The starting design was a 75-residue minibinder set against a largely helical patch on its target, a Bacillota lysophospholipase of the alpha-beta hydrolase superfamily. All structures and effects on binding described here were predicted by computer, and none was measured in a laboratory.

Target sequence: MIKKEYTYKSASGICDIKAWQFAPEGEVKAVIQMHHGMAEHTNRYRNFISAFTDKGYAIFINDMLGHGQSNDDKDLLGYFGDKDGYKNILADAKALTDIAKKEYPDKKFLIAGHSMGSLIMRCYINEYGNDFDGAVFIGTAGPTPIAKAGIPIMKVVAALKGKKHHSKFLNNISLGAYDKPFEHRTHYDWGMRDTKEVDEYVADPLCGFLFTVAGFMDLSQLTIQCNEDRWFNNVAKDKPVLLMSGDMDPVGNYGKGVKEVYQKLLDTGHKNVTLKLYPEARHEILNEINKQEVYDDLDKWIEENVL

Starting binder sequence: SAQEKRDNDDRAMVIRHAIEVGMDLARRHRDAEILRRLKAFRRELPRIPNTAESLFRLFFKIVKALDEHGMLGAR

The two are predicted to dock like this:
Amino acid sequence: MIKKEYTYKSASGICDIKAWQFAPEGEVKAVIQMHHGMAEHTNRYRNFISAFTDKGYAIFINDMLGHGQSNDDKDLLGYFGDKDGYKNILADAKALTDIAKKEYPDKKFLIAGHSMGSLIMRCYINEYGNDFDGAVFIGTAGPTPIAKAGIPIMKVVAALKGKKHHSKFLNNISLGAYDKPFEHRTHYDWGMRDTKEVDEYVADPLCGFLFTVAGFMDLSQLTIQCNEDRWFNNVAKDKPVLLMSGDMDPVGNYGKGVKEVYQKLLDTGHKNVTLKLYPEARHEILNEINKQEVYDDLDKWIEENVL
Amino acid sequence: SAQEKRDNDDRAMVIRHAIEVGMDLARRHRDAEILRRLKAFRRELPRIPNTAESLFRLFFKIVKALDEHGMLGAR
Repeated sequence: MIKKEYTYKSASGICDIKAWQFAPEGEVKAVIQMHHGMAEHTNRYRNFISAFTDKGYAIFINDMLGHGQSNDDKDLLGYFGDKDGYKNILADAKALTDIAKKEYPDKKFLIAGHSMGSLIMRCYINEYGNDFDGAVFIGTAGPTPIAKAGIPIMKVVAALKGKKHHSKFLNNISLGAYDKPFEHRTHYDWGMRDTKEVDEYVADPLCGFLFTVAGFMDLSQLTIQCNEDRWFNNVAKDKPVLLMSGDMDPVGNYGKGVKEVYQKLLDTGHKNVTLKLYPEARHEILNEINKQEVYDDLDKWIEENVL
Repeated sequence: SAQEKRDNDDRAMVIRHAIEVGMDLARRHRDAEILRRLKAFRRELPRIPNTAESLFRLFFKIVKALDEHGMLGAR
């Protein structure tokens, strides 16, 4: 496995973005640009990266602005800018696309994202179009009417505490119910059934941190915009789309939200949309106890629909 | 309008959820006064007009009360 590192200025001006390529030593059969979720970072993808470089994929991934190594100030974890910071995240993703396409101009290219990263890569289509050969959205959220209704609430909290305030209250409103159906061993049991992976998340100081108020506003905007009619109309009708999720994932409303995204893509005339729901799997299916099944299904889908 | 009614129903639902989150925080911090105030807000919510202005005013009072009792965050 070959590893290359990249550093480039964030569109926000806040800090530099840290990014990587992981590639096989031999022939690269396709390129995947992967984006991580809320309050995590690239290291959570080590299993996926190892498995897919072994299968012949080059993987491009950054640490999202305000996450992991794309952060110069611990007080700015979960902060992406005062206004429309999600656009800075999208621009930083586009910069990574430009790097990947320069290095592999003749290879099939996929965009992929997990959780918040899926929302980012869905909104990426609105901003930067469909310059990819396939799209993979993992652990994504369907239409969420309360996200729009929550924007005024976040504005009140910002008026009282400031946009850079790290908000336990907003975190509890957004994520606090996710633990309720599960074993109550940790605050991240909803992540996966693999308790070793849960414990590593909980122990990592760069995982599970509180977003700022502005960061929660950005998360809400991503959720809203990737589920608007405009998004469904902007996705290219003929390009393959894969939706993957656990049926016990609260982010996808236990499969119902992901099924809704799937159906709306079909209703708008998309010709190649695949839905994979994994029984009993929770949010991080790339780190679930059945992760090898997930990897094999993804590889097969790419072979059949993109290559 | 029908859309405006749906929007206000969604706002009220989020406000009710926010009250329940606040009550959970109040219990964890053993703050009986804010818990009592939040219960009063919960009773008030169905009795105010279902308008954006009334819902915003109630929610501002809720957030301000939570702030006064240190319930809004880690900082």

The binder rested on the target through its first and third helices. From helix 1, V14 lay against the target's I146, A149 and I153, while H17 and A18 met I173, with H17 also hydrogen bonding to that residue's backbone. The binder's V21 covered the target's F169, N172 and I173. From helix 3, F56, F59, F60 and V63 shared a nonpolar strip formed by the target's I153, V156, V157 and L160. Farther along the binder, L66 touched the target's F169, D67 made a salt bridge with its K161, and L72 reached in from the closing loop.

Each trial made one mutation in the parent sequence, meaning the best design up to that point, and was judged against it.

## Trial 1: R75Y

Provided R75Y was present, the binder's hold on the target was predicted to loosen. R75, the binder's last residue, had no consistent contact with the target, and the tyrosine variant could not be placed with confidence. The mutation traded a flexible, charged side chain for an aromatic ring, but the contacts do not explain why that mattered. The parent sequence kept R75.

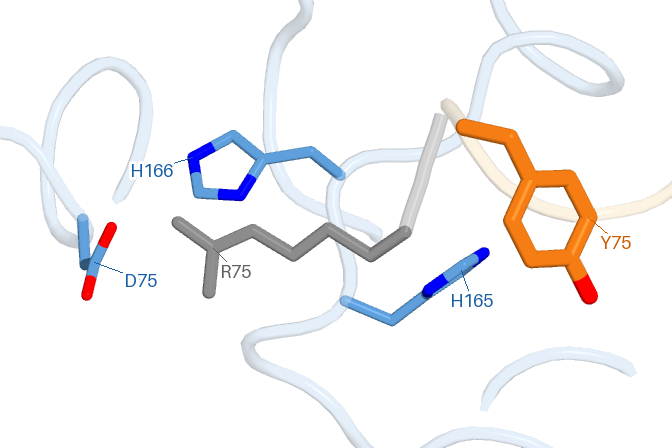
R75Y overlaid on the parent's pose, with the old side chain in gray, the new one in orange and the target's D75, H165 and H166 in blue. The close-ups each come from a single predicted structure, whose polar contacts are dashed; some don't hold up in repeat predictions, and the text doesn't count them.

## Trial 2: A18L

Swapping in A18L gave a weaker predicted binder. The alanine's methyl group had sat directly against the target's I173, whereas the leucine variant had no dependable binding arrangement. Leucine suits a nonpolar partner chemically, so the likelier problem was too little room between helix 1 and the target. Alanine stayed.

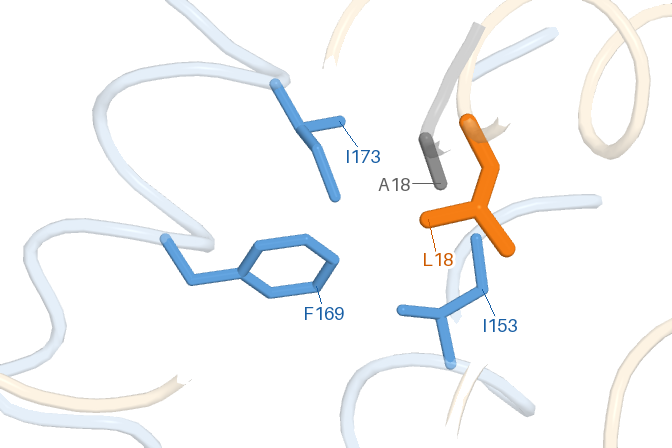
A18L beside the target's I153, F169 and I173.

## Trial 3: G22T

In this binder, G22T sharply reduced predicted binding. G22, in helix 1, had only grazed the target's F169, and with threonine there the binder's position became uncertain. Glycine may have allowed a close approach that a branched side chain would obstruct, so even a residue with little contact can be hard to replace. The mutation was dropped.

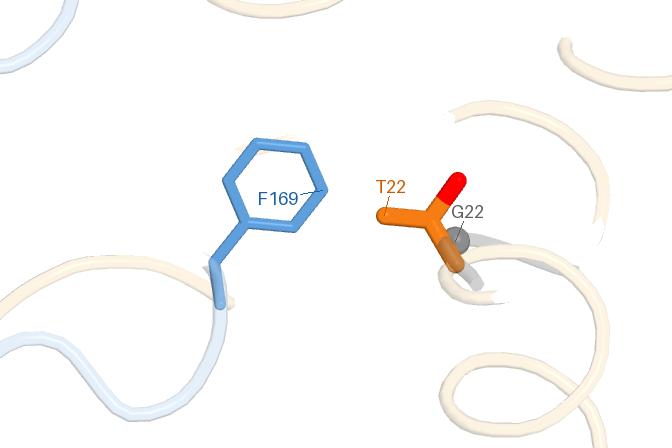
G22T superimposed on the parent's pose, near the target's F169.

## Trial 4: L72R

The L72R change was predicted to hurt binding badly. From the binder's loop, L72 had nestled against the target's K161 and F169 while its backbone hydrogen bonded to H165. No reliable complex emerged with arginine, which plausibly both spoiled the nonpolar fit against F169 and put a positive charge beside that of K161. Leucine was retained.

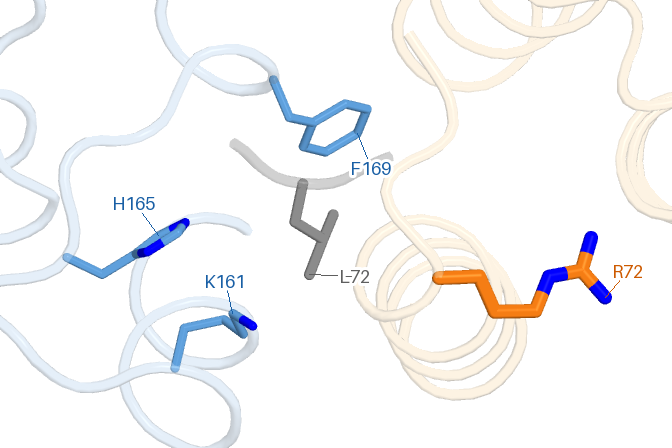
L72R laid onto the parent's pose, with the target's K161, H165 and F169.

## Trial 5: V21S

With V21S, the binder's modelled hold on the target loosened. Valine had spanned the target's F169, N172 and I173 from helix 1, and the serine variant's contacts were too uncertain to read. A smaller, polar side chain would probably cover that mostly greasy surface less well. The parent sequence was unchanged.

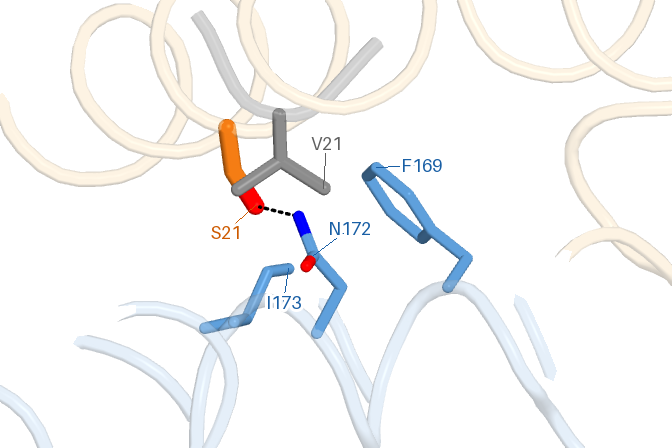
V21S next to the target's F169, N172 and I173.

## Trial 6: A18E

Swapped into the parent sequence, A18E severely impaired predicted binding. Alanine had rested on the target's I173, but the glutamate variant found no convincing placement. Both leucine and glutamate outsize alanine, which points to a cramped site, and the cost of burying a charge may explain why glutamate fared worse. A18 remained.

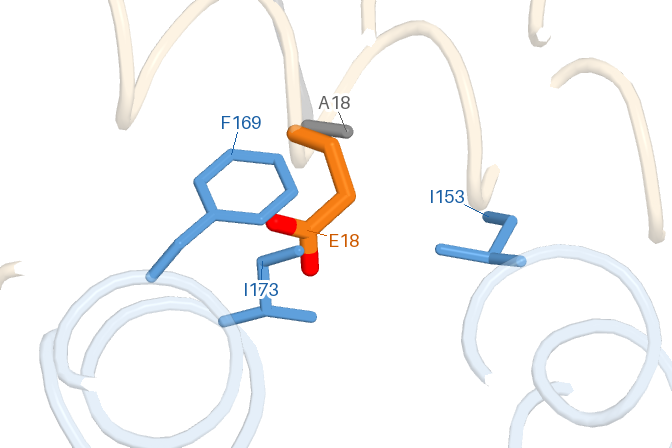
A18E overlaid on the parent's pose, among the target's I153, F169 and I173.

## Trial 7: R11W

Provided R11W was present, the binder's grip was expected to stay about the same. R11, in helix 1, had only brushed the target's A149, while tryptophan settled against both A149 and P152. A broad ring is a reasonable partner for those small nonpolar residues, yet the extra contact brought no clear gain. The parent sequence kept arginine.

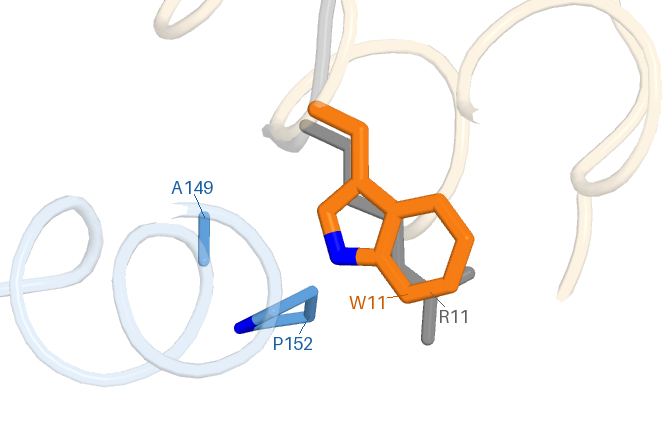
R11W alongside the target's A149 and P152.

## Trial 8: L72K

Swapping in L72K produced a much weaker predicted binder. Leucine's contacts with the target's K161, H165 and F169 gave way to a poorly defined complex. Lysine has a long hydrocarbon stem, but it ends in a positive charge, and the echo of the arginine result suggests that this is unwelcome so near K161. The mutation was not carried forward.

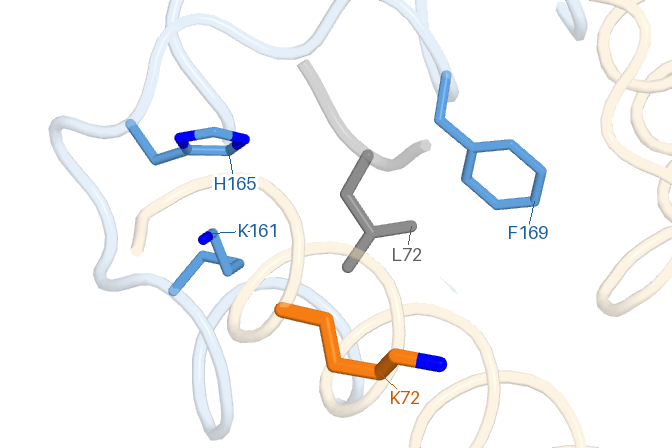
L72K superimposed on the parent's pose, with the target's K161, H165 and F169.

## Trial 9: L72T

In this binder, L72T reduced predicted binding. This variant also lacked a trustworthy placement, though the setback was smaller than with arginine or lysine. Threonine is uncharged, but probably too short and polar to lie against the target's K161 and F169 as leucine had. Together, these substitutions suggest one cost for losing leucine's packing and another for adding positive charge. L72 stayed.

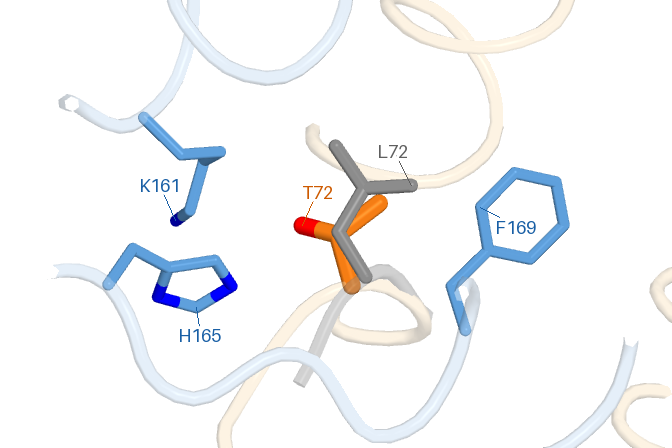
L72T near the target's K161, H165 and F169.

## Trial 10: G73D

The G73D change was predicted to help binding greatly. Glycine, in the binder's closing loop, had skimmed the target's H165, H166 and K168. Aspartate instead formed a salt bridge with the target's K161, already the partner of the binder's D67. The added negative charge probably helped anchor the loop right beside L72, and replacing a flexible glycine may also have steadied it. This variant became the parent sequence.

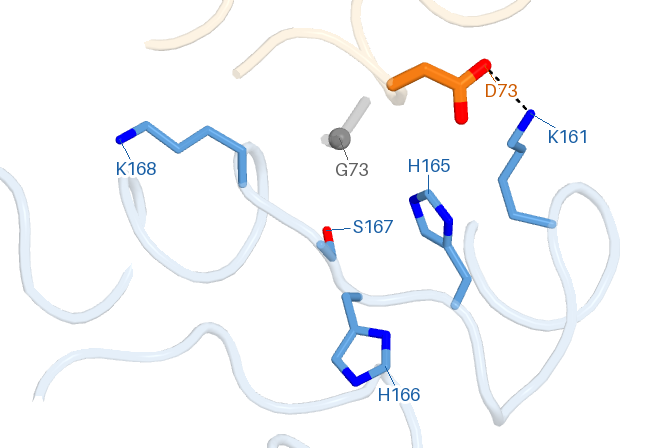
G73D with the target's K161, H165, H166, S167 and K168.

## Trial 11: V21L

With V21L, the binder's computed hold loosened considerably. Leucine reached the same target residues as valine, F169, N172 and I173, but the backbone hydrogen bond from the binder's L72 to the target's H165 disappeared. The longer side chain may have nudged the binder enough to disturb its loop. Since serine had also lost ground, position 21 appeared to need valine's size and shape as well as its nonpolar character, and valine was kept.

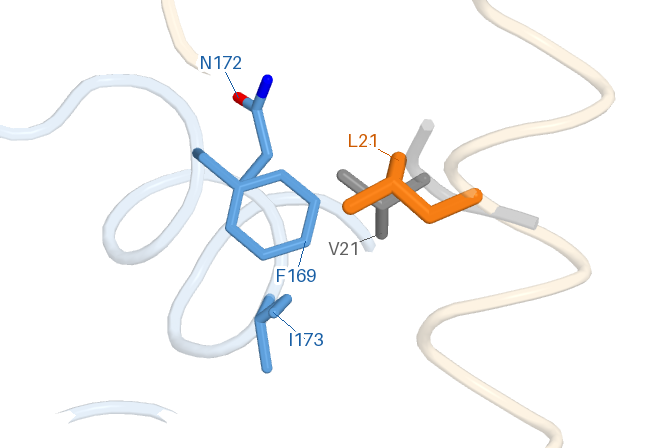
V21L against the target's F169, N172 and I173.

## Trial 12: F60V

Swapped into the parent sequence, F60V boosted predicted binding. In that parent, F60 of helix 3 leaned on the target's V156, which the valine scarcely reached. The contacts alone do not account for the gain, although removing a bulky ring might have let the helix sit more comfortably. F60V joined G73D in the parent sequence.

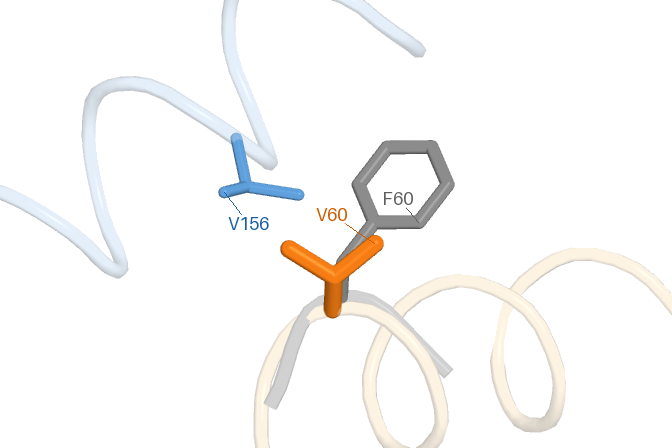
F60V beside the target's V156.

## Trial 13: L66K

Provided L66K was present, the binder's hold was predicted to slacken drastically. L66, in helix 3, had pressed against the target's F169, and the lysine variant could not be positioned reliably. The binder's V21 and L72 gathered around the same aromatic ring, so lysine likely introduced a charge into a shared hydrophobic cluster. The parent sequence retained leucine.

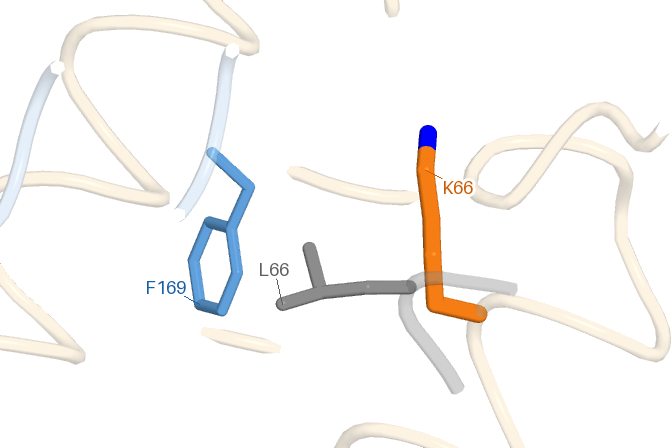
L66K laid onto the parent's pose, next to the target's F169.

## Trial 14: F59T

Swapping in F59T yielded a stronger predicted binder. F59, in helix 3, had contacted the target's I153 and V156, while threonine kept only I153. Helix 1 changed too: the binder's R11, A18 and L25 picked up packing that the parent lacked, against the target's A149, I173 and F169 respectively, and V14 let go of the target's I153. The smaller side chain may have allowed the binder to settle slightly differently, to the overall benefit of helix 1. F59T was carried forward with F60V and G73D.

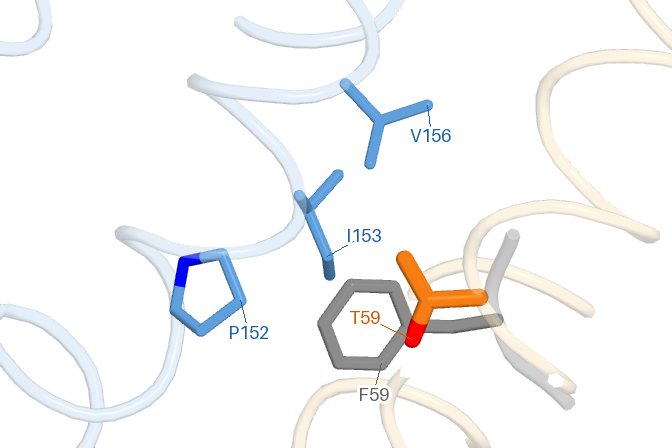
F59T with the target's P152, I153 and V156.

## Trial 15: K64R

In this binder, K64R did not appreciably alter predicted binding. K64, in helix 3, lay against the target's L160 in the parent, whereas arginine made only glancing contact. Both side chains are long and positively charged, and the similar outcome suggests that this bit of packing contributed little. Lysine stayed.

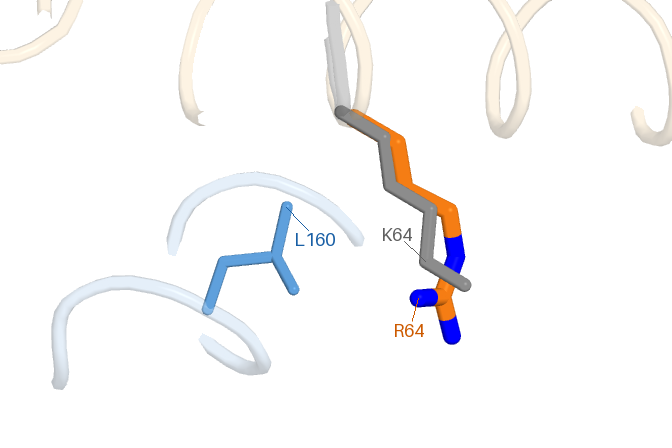
K64R near the target's L160.

## Trial 16: D73E

The D73E change was roughly neutral for predicted binding. Glutamate preserved the salt bridge that aspartate had made with the target's K161. The binder's loop could apparently absorb the extra methylene group, which suggests that negative charge mattered more than exact reach. The parent sequence kept D73.

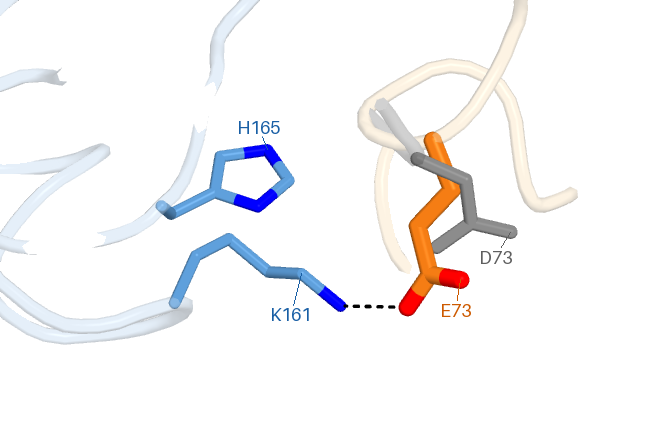
D73E alongside the target's K161 and H165.

## Trial 17: V63S

With V63S, the binder's modelled hold was essentially unchanged. Valine, in helix 3, had touched the target's V156, V157 and L160, while serine met only V156. The binder's L72 gained contact with the target's L160, which may have offset the loss of nonpolar surface. With no clear advantage, the mutation was left out.

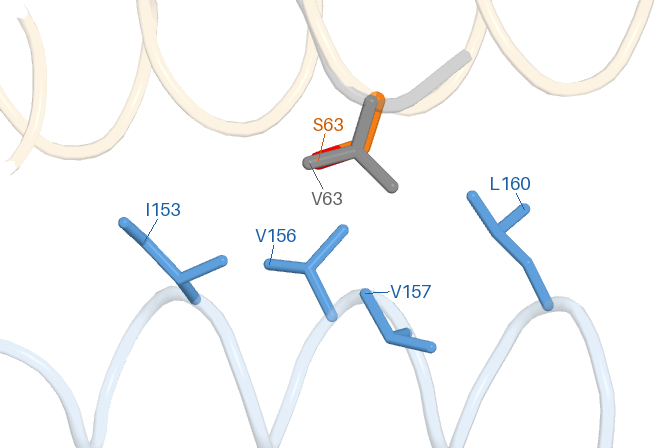
V63S facing the target's I153, V156, V157 and L160.

## The resulting design

The best design combined F59T, F60V and G73D. It was predicted to bind far better than the start, and its interface was modelled with confidence.

Final binder sequence: SAQEKRDNDDRAMVIRHAIEVGMDLARRHRDAEILRRLKAFRRELPRIPNTAESLFRLTVKIVKALDEHGMLDAR

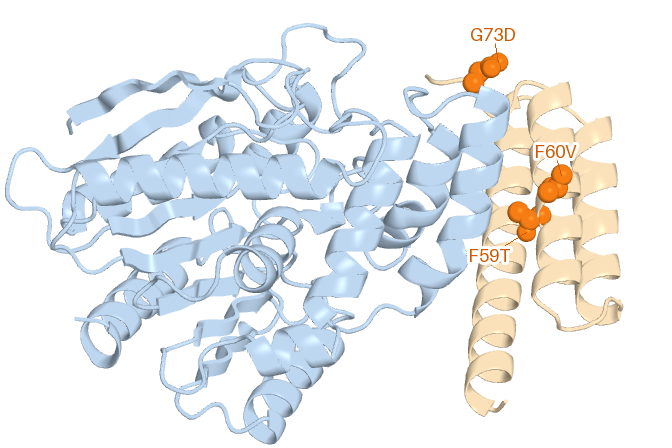
The whole final complex, with the target in pale blue, the binder in pale orange and the side chains changed by F59T, F60V and G73D as orange spheres.

## What this target wants from a binder

The predictions favored a closely fitted, nonpolar surface around the target's F169 and I173. On the binder, that meant alanine at 18, valine at 21 and leucine at 66 and 72, with glycine at 22. H17 and L25 also contacted this patch, though neither was varied. The changes to avoid were extra bulk at 18, 21 or 22, small polar residues at 21 or 72, and the charges tried at 18, 66 and 72.

Near the target's K161, the predictions favored negative charge. The binder's D67 paired with that lysine from the start, and an acid at 73 gave the largest predicted gain, with aspartate and glutamate serving about equally. Positive side chains next door at 72 were strongly disfavored.

Along the target's strip from I153 to L160, the predictions favored smaller side chains at binder positions 59 and 60, where threonine and valine outperformed phenylalanine, while F56 remained against the target's P152 and V156. Binder positions 11, 63 and 64 each tolerated a substitution that changed their contacts. In these models, more contact did not reliably mean better binding: the preferred binder fitted snugly around the target's F169 and I173, offered acids to its K161, and carried less bulk in the middle of helix 3.